# A nanobody against a P-II family nitrogen regulator

The surface this nanobody covered was a patchwork of helix and loop on a P-II family nitrogen regulator from a Planctomycetota bacterium. A helical stretch carrying prolines, glutamates and a phenylalanine lay in the middle, flanked by a lysine-bearing loop and the target's C-terminal tail. All structures and binding outcomes here were computed, and none was measured.

Target: MKLVVGIVRPERLEAVKEELARAKVFRLTVSDAQGFAPTDGPGAASAAAAYARAAGGAEPVRKVKLEVAVNEPFVEPTVQAILRGANGGEGASNSSGGDGVVFVLPLDEAVRIRTGERGPEAI

Starting nanobody: QVQLVESGGGLVQAGGSLRLSCAASGSKEPFDAMGWYRQAPGKQRDFLAVILDDGSAYYADSVKGRFTISRDNAKNTAYLQMNSLKVEDTAVYYCAAQNQGDSVKEYWGQGTQVTVSS

Predicted starting complex, target first:
Amino acid sequence: MKLVVGIVRPERLEAVKEELARAKVFRLTVSDAQGFAPTDGPGAASAAAAYARAAGGAEPVRKVKLEVAVNEPFVEPTVQAILRGANGGEGASNSSGGDGVVFVLPLDEAVRIRTGERGPEAI
Amino acid sequence: QVQLVESGGGLVQAGGSLRLSCAASGSKEPFDAMGWYRQAPGKQRDFLAVILDDGSAYYADSVKGRFTISRDNAKNTAYLQMNSLKVEDTAVYYCAAQNQGDSVKEYWGQGTQVTVSS
Repeated sequence: MKLVVGIVRPERLEAVKEELARAKVFRLTVSDAQGFAPTDGPGAASAAAAYARAAGGAEPVRKVKLEVAVNEPFVEPTVQAILRGANGGEGASNSSGGDGVVFVLPLDEAVRIRTGERGPEAI
Repeated sequence: QVQLVESGGGLVQAGGSLRLSCAASGSKEPFDAMGWYRQAPGKQRDFLAVILDDGSAYYADSVKGRFTISRDNAKNTAYLQMNSLKVEDTAVYYCAAQNQGDSVKEYWGQGTQVTVSS
């Protein structure tokens, strides 16, 4: 079992959900988040300079956090669905990298609240 | 009830090819996902490839371009075509399968040995 965490732009959320549904991944939790990063642009002179501008009065970047608990056969389909939804959506060049990150965390145990089922059957 | 049986492993020279098969028995319908993994002695099990029931395939970077996963839903069987084999591909290869839904079960085969000699 893994917990897949995606941090993506809010405008990409619906595209990510669509890609997840194509991969038969239907259970996710979505939360609002704020990003504080020095720079995500190509050719930035330094991370310190970009971070200083953001800290000097720029608003935090709005993000969306996705949390998806999956068993091993669905780990890679989930990761790729998030990547495709965040990067390759309509109205953006497919050569531009999407803003965001995906974490894949080990998940030692899951317990379904309704039934008390544990492990792979809980998710 | 449900059993996954791998076949097609064996000894092959580096640069050679093998085709692995994973036959599922005891299931009335195709699995939503079928995948291939490997484990070398003393190492963690590595993801290689997975294929969904619609034919969408996903690969680990380490095998992309050399390995191809496919499936036959009528036979409930997944295949792994392995080309340009290297000595570091030597491992036990495992098949896994899963459905999504209220009766989620993850199934694993017993494994098949692949040995690549130099």

Numbering runs sequentially along each chain and follows no antibody scheme. Every substitution was in the nanobody, and each step was compared with the best design up to that point, the working design.

## Step 1: D102R

Given D102R, the model expected essentially unaltered binding. Neither aspartate nor arginine at this CDR3 position held a steady contact with the target, which probably explains why reversing the charge mattered so little. The starting sequence remained the working design.

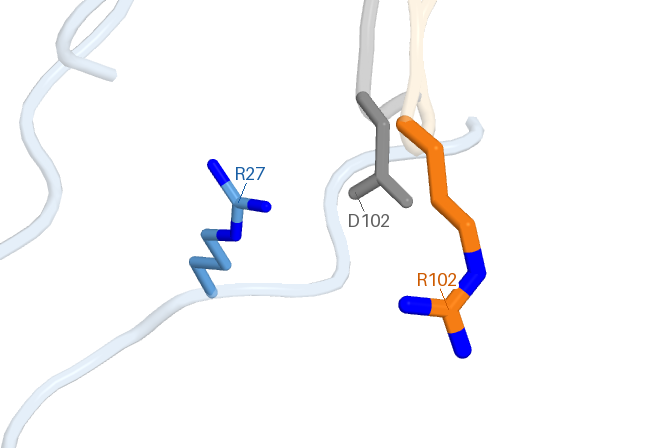
D102R near target R27, with the old side chain in gray, the new one in orange and the target in blue. Dashes in these pictures mark polar contacts in a single prediction; only those that persist from model to model count as bonds in the text.

## Step 2: A33Y

Following A33Y, the nanobody was predicted to bind more weakly. A33 in CDR1 had rested against target F74, and with tyrosine there the complex could not be modelled with confidence. I suspect the spot had room for a methyl group but not for another ring. The alanine stayed.

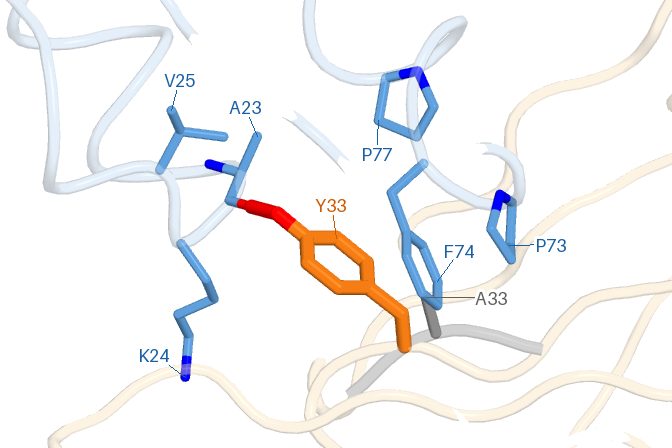
A33Y beside target A23, K24, V25, P73, F74 and P77.

## Step 3: S56R+D102R

I'd call S56R+D102R a winner for predicted binding. S56 in CDR2 had made no lasting contact, while R56 lay near target R84, an unpromising pairing of like charges. R102 only grazed target R112, and the nanobody's V104 now leaned on target I123.

Since D102R alone had been neutral, the gain seemed to need R56, although its contacts here did not explain why. This variant became the working design.

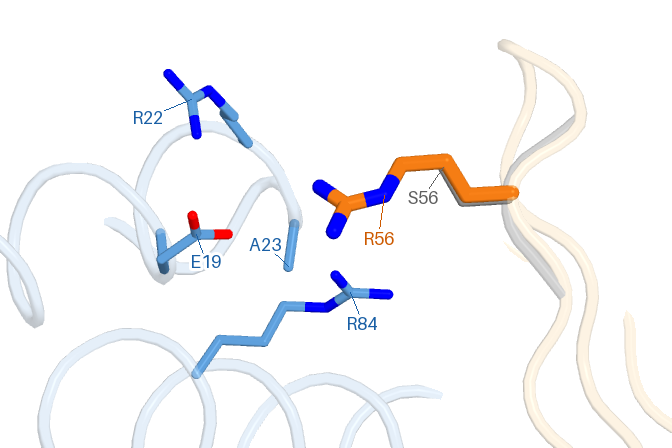
S56R with target E19, R22, A23 and R84.

## Step 4: V50Y+A97Y

Predicted binding after V50Y+A97Y was reduced. V50 in CDR2 had sat against target P73 and P77, and A97 in CDR3 had just brushed P73. The variant gave no reliable pose. Two large rings probably crowded the prolines of this helix, though either tyrosine could have been responsible. Neither was kept.

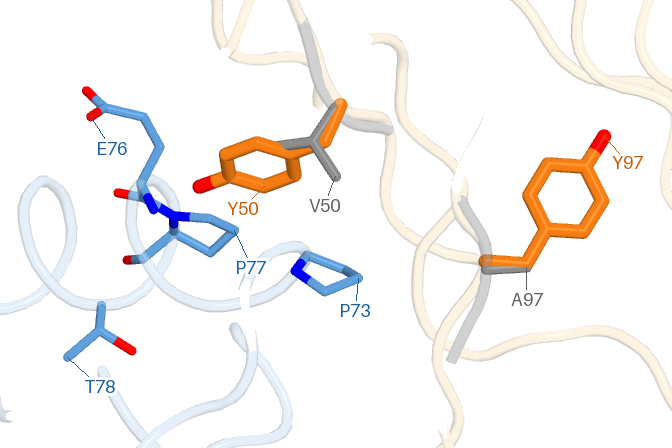
V50Y+A97Y, laid onto the earlier pose, with target P73, E76, P77 and T78.

## Step 5: Y58L+Q100W

Given Y58L+Q100W, the model expected greatly diminished binding. Y58 in CDR2 had lain across target E76, P77 and Q80. Q100 in CDR3 had hydrogen-bonded to the backbone of target K24 while packing against K24 and F74.

No convincing complex emerged. Leucine lacks the broad face of tyrosine, and tryptophan is much bulkier than glutamine, so either could have done the damage. Both were dropped.

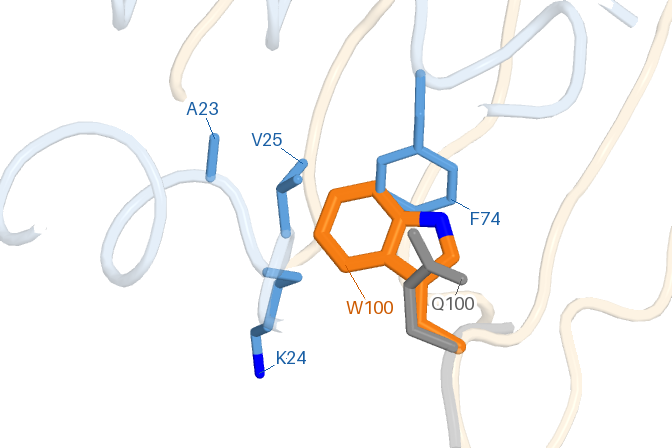
Q100W, laid onto the earlier pose, with target A23, K24, V25 and F74.

## Step 6: R102K

Following R102K, the nanobody was predicted to bind about as strongly as before. Lysine lost the glancing contact with target R112 and found no steady replacement, again suggesting that this side chain contributed little. The working design kept arginine.

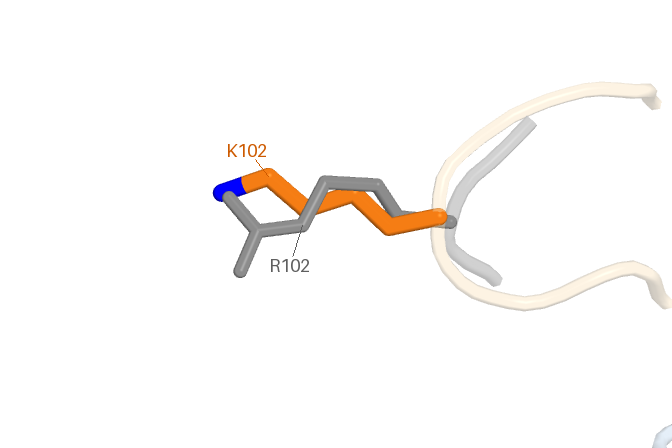
R102K, with no target residue close enough to be drawn.

## Step 7: D53Q+Q100M

I'd call D53Q+Q100M a loser for modelled binding. D53 in CDR2 had formed a salt bridge with target K24, whereas the neutral glutamine held no steady contact. M100 still touched target F74 but gave up both the packing on K24 and the hydrogen bond to its backbone. The nanobody's E106 also lost its hydrogen bond to the backbone of target E72.

Both substitutions loosened the grip on the same lysine, a plausible cause of the decline, but their shares could not be separated. The pair was set aside.

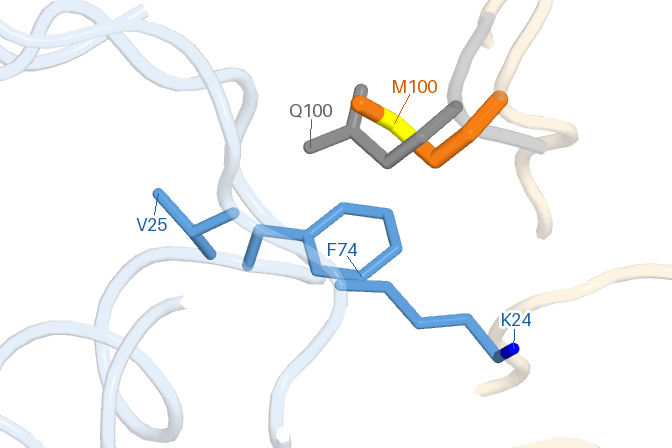
Q100M with target K24, V25 and F74.

## Step 8: L52A

Predicted binding after L52A fell sharply. L52 in CDR2 had packed against target A23, and the alanine variant could not be placed with confidence. A small target side chain like A23 presumably needed a partner long enough to reach it, and trimming the leucine would have left a hydrophobic gap. L52 was retained.

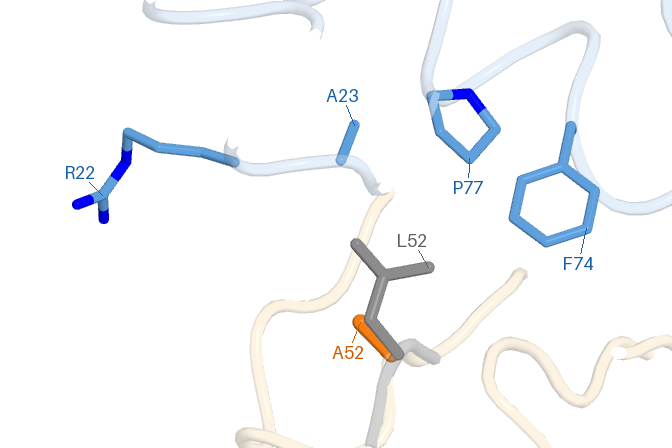
L52A with target R22, A23, F74 and P77.

## Step 9: E29F+E106Q

Given E29F+E106Q, the model expected little change in binding. Position 29 in CDR1 had no steady target contact as either residue. E106 in CDR3 had packed against target N71 and P73 and hydrogen-bonded to the E72 backbone, while glutamine only skimmed N71, P120 and E121.

The nanobody's Q98 also slipped off target P73, and its W108 off E72. The contacts did not show why these losses were tolerated. The working design stood.

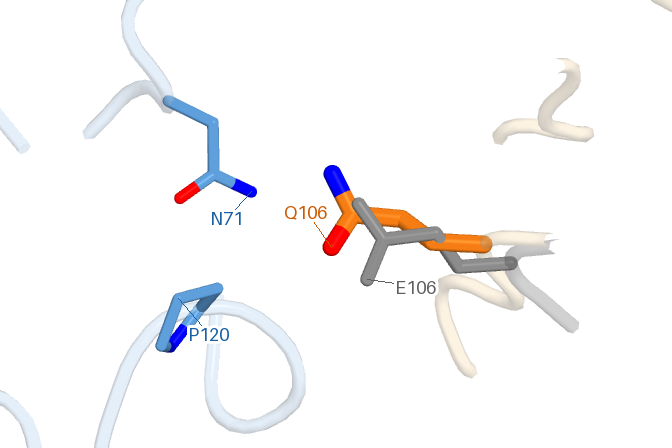
E106Q with target N71 and P120, the old binder laid onto the new pose.

## Step 10: E106M

Following E106M, the nanobody was predicted to bind more strongly. Methionine gave up the hydrogen bond to the target's E72 backbone, kept the packing on N71 and P73, and added P120 in the tail.

A flexible, nonpolar side chain seemed well suited to lying between these prolines. Removing the charge was probably not the whole explanation, since the variant with glutamine had brought no gain. M106 joined the working design.

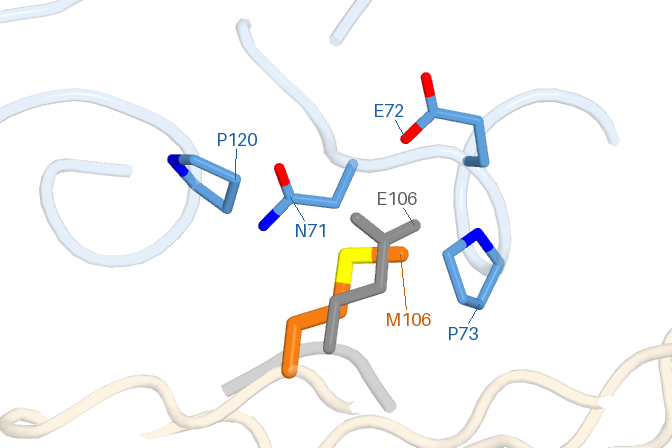
E106M with target N71, E72, P73 and P120.

## Step 11: E29R+P30I+Q98N

I'd call E29R+P30I+Q98N an improvement in predicted binding. The CDR1 positions, 29 and 30, had no steady target contacts before or after. In CDR3, Q98 had hydrogen-bonded to target N71 and packed against N71 and F74; the shorter asparagine lay against P73 and F74 instead.

Elsewhere, the nanobody's D32 gained packing on target F74 and V104 on E121, while Q100 stopped packing on K24. The loops may have settled more favorably, but no single substitution could be credited. All three were carried forward.

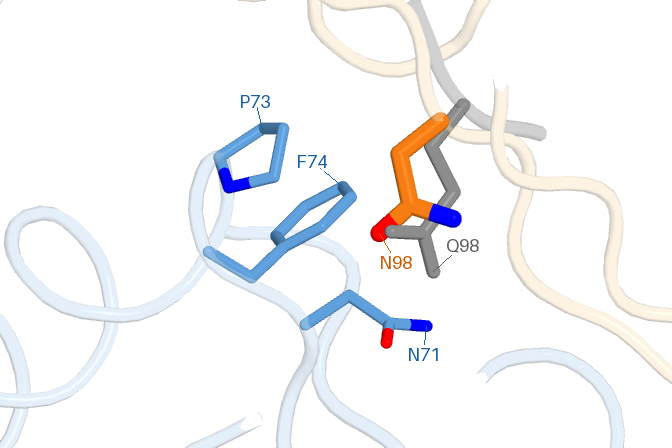
Q98N with target N71, P73 and F74.

## Step 12: K28T+K105F

Predicted binding after K28T+K105F was weaker. Position 28 in CDR1 engaged the target in neither form. K105 in CDR3 had made a salt bridge with target E121, whereas phenylalanine settled against P73.

The pose shifted. Framework F47 moved from target E76 to E72 and P73, D32 lost its contact with F74, Y37 stopped packing on E72, and R56 came near the like charge of target R22. The salt bridge may have helped hold the nanobody in register, though K105F was not tried alone. Both lysines stayed.

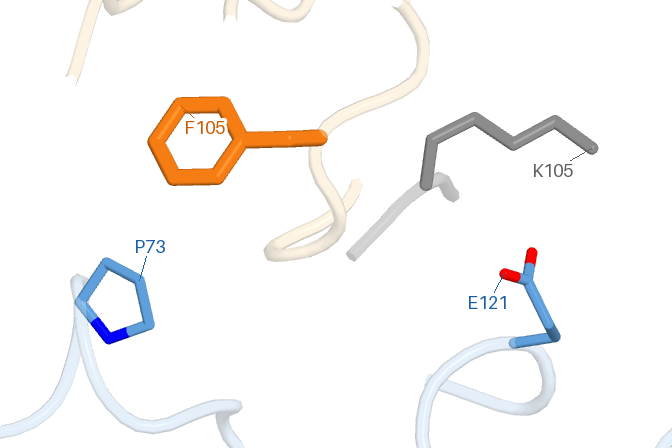
K105F with target P73 and E121.

## Step 13: V104S+M106Q

Given V104S+M106Q, the model expected diminished binding. V104 in CDR3 had packed against target E121 and I123, and serine traded that for a hydrogen bond to the I123 backbone. Q106 kept N71 but lost both prolines. The nanobody's Q100 regained packing on target K24 while losing the bond to its backbone.

My reading is that a polar contact did not repay the lost nonpolar packing along the tail. Neither substitution was adopted.

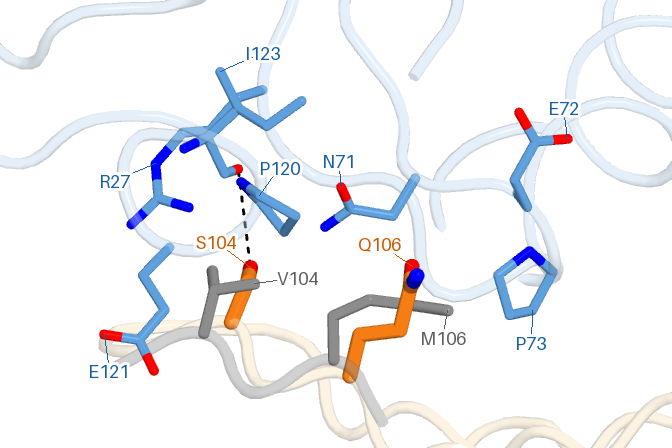
V104S+M106Q with target R27, N71, E72, P73, P120, E121 and I123.

## Step 14: Y58N+Q100V+M106R

Following Y58N+Q100V+M106R, the nanobody was predicted to bind far more weakly. N58 kept target P77 and hydrogen-bonded to the P73 backbone, but lost E76 and Q80. V100 left the K24 backbone and F74 for F26. R106 exchanged methionine's packing for a hydrogen bond to the P120 backbone and a salt bridge with E121.

The whole pose moved, bringing F47 onto target P73, L52 onto K24 and R102 into a backbone hydrogen bond with R27. Meanwhile D32 and A33 came off target F74, and Y37 lost its packing on E72. The new contacts apparently could not replace that central fit, and the working design was unchanged.

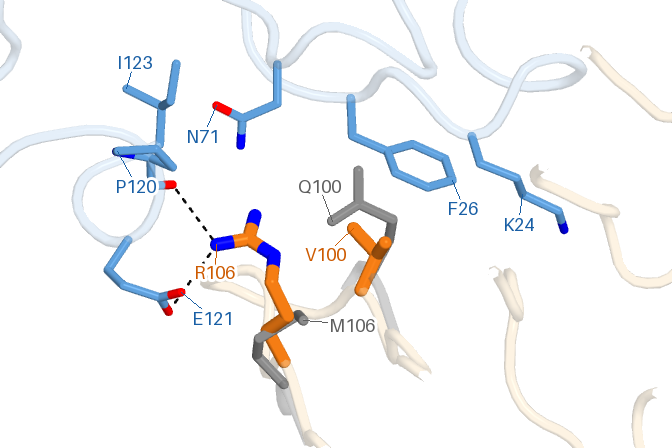
M106R+Q100V with target K24, F26, N71, P120, E121 and I123, the old binder laid onto the new pose.

## Step 15: R56W+Y58V+V104Y

I'd call R56W+Y58V+V104Y a heavy loss for predicted binding. In the working design, R56 had by now come to pack against target R22 and hydrogen-bond to its backbone. Y58 covered E76, P77 and Q80, and V104 lay against E121 and I123.

The variant yielded no trustworthy pose. Losing the arginine's reach, removing the ring at 58 or crowding the tail could each have contributed. All three were discarded.

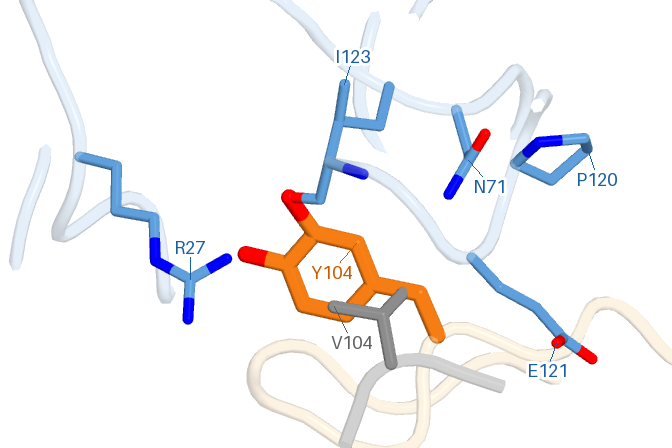
V104Y with target R27, N71, P120, E121 and I123.

## The resulting design

The best design came from step 11 and carried E29R+P30I+S56R+Q98N+D102R+E106M. Its predicted binding was far better than that of the start, and its modelled interface was moderately confident.

Final nanobody: QVQLVESGGGLVQAGGSLRLSCAASGSKRIFDAMGWYRQAPGKQRDFLAVILDDGRAYYADSVKGRFTISRDNAKNTAYLQMNSLKVEDTAVYYCAANNQGRSVKMYWGQGTQVTVSS

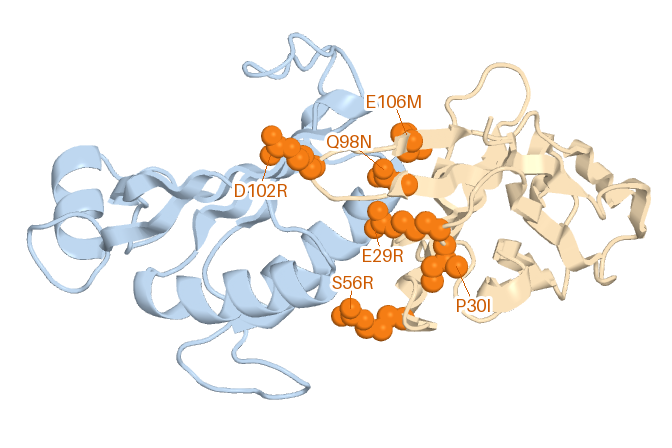
The whole final complex, with the target in pale blue, the nanobody in pale orange and the side chains that differ from the start as orange spheres.

## What the predictions favored on this target

The predictions favored a close fit over target P73, F74 and P77, with compact residues at nanobody positions 33, 50 and 97 and a full-length leucine at 52 against target A23. Single substitutions supported A33 and L52 directly. Y58 spanned the same helix, and every variant lacking it fared far worse, though always alongside other changes. Framework Y37, F47 and W108 covered target E72 and E76.

Around that center, the preferred designs met target K24 with acidic D32 and D53 and with Q100 bonded to its backbone, and reached target R22 with the long, polar R56. At the tail they paired K105 with target E121, and placed nonpolar V104 against I123 and M106 against P73 and P120. The side chain at 102 seemed to matter little.

The computed outcomes argued against forcing aromatic rings into the snug positions, shortening L52, giving up the salt bridges to K24 and E121, or trading nonpolar packing at the tail for new hydrogen bonds.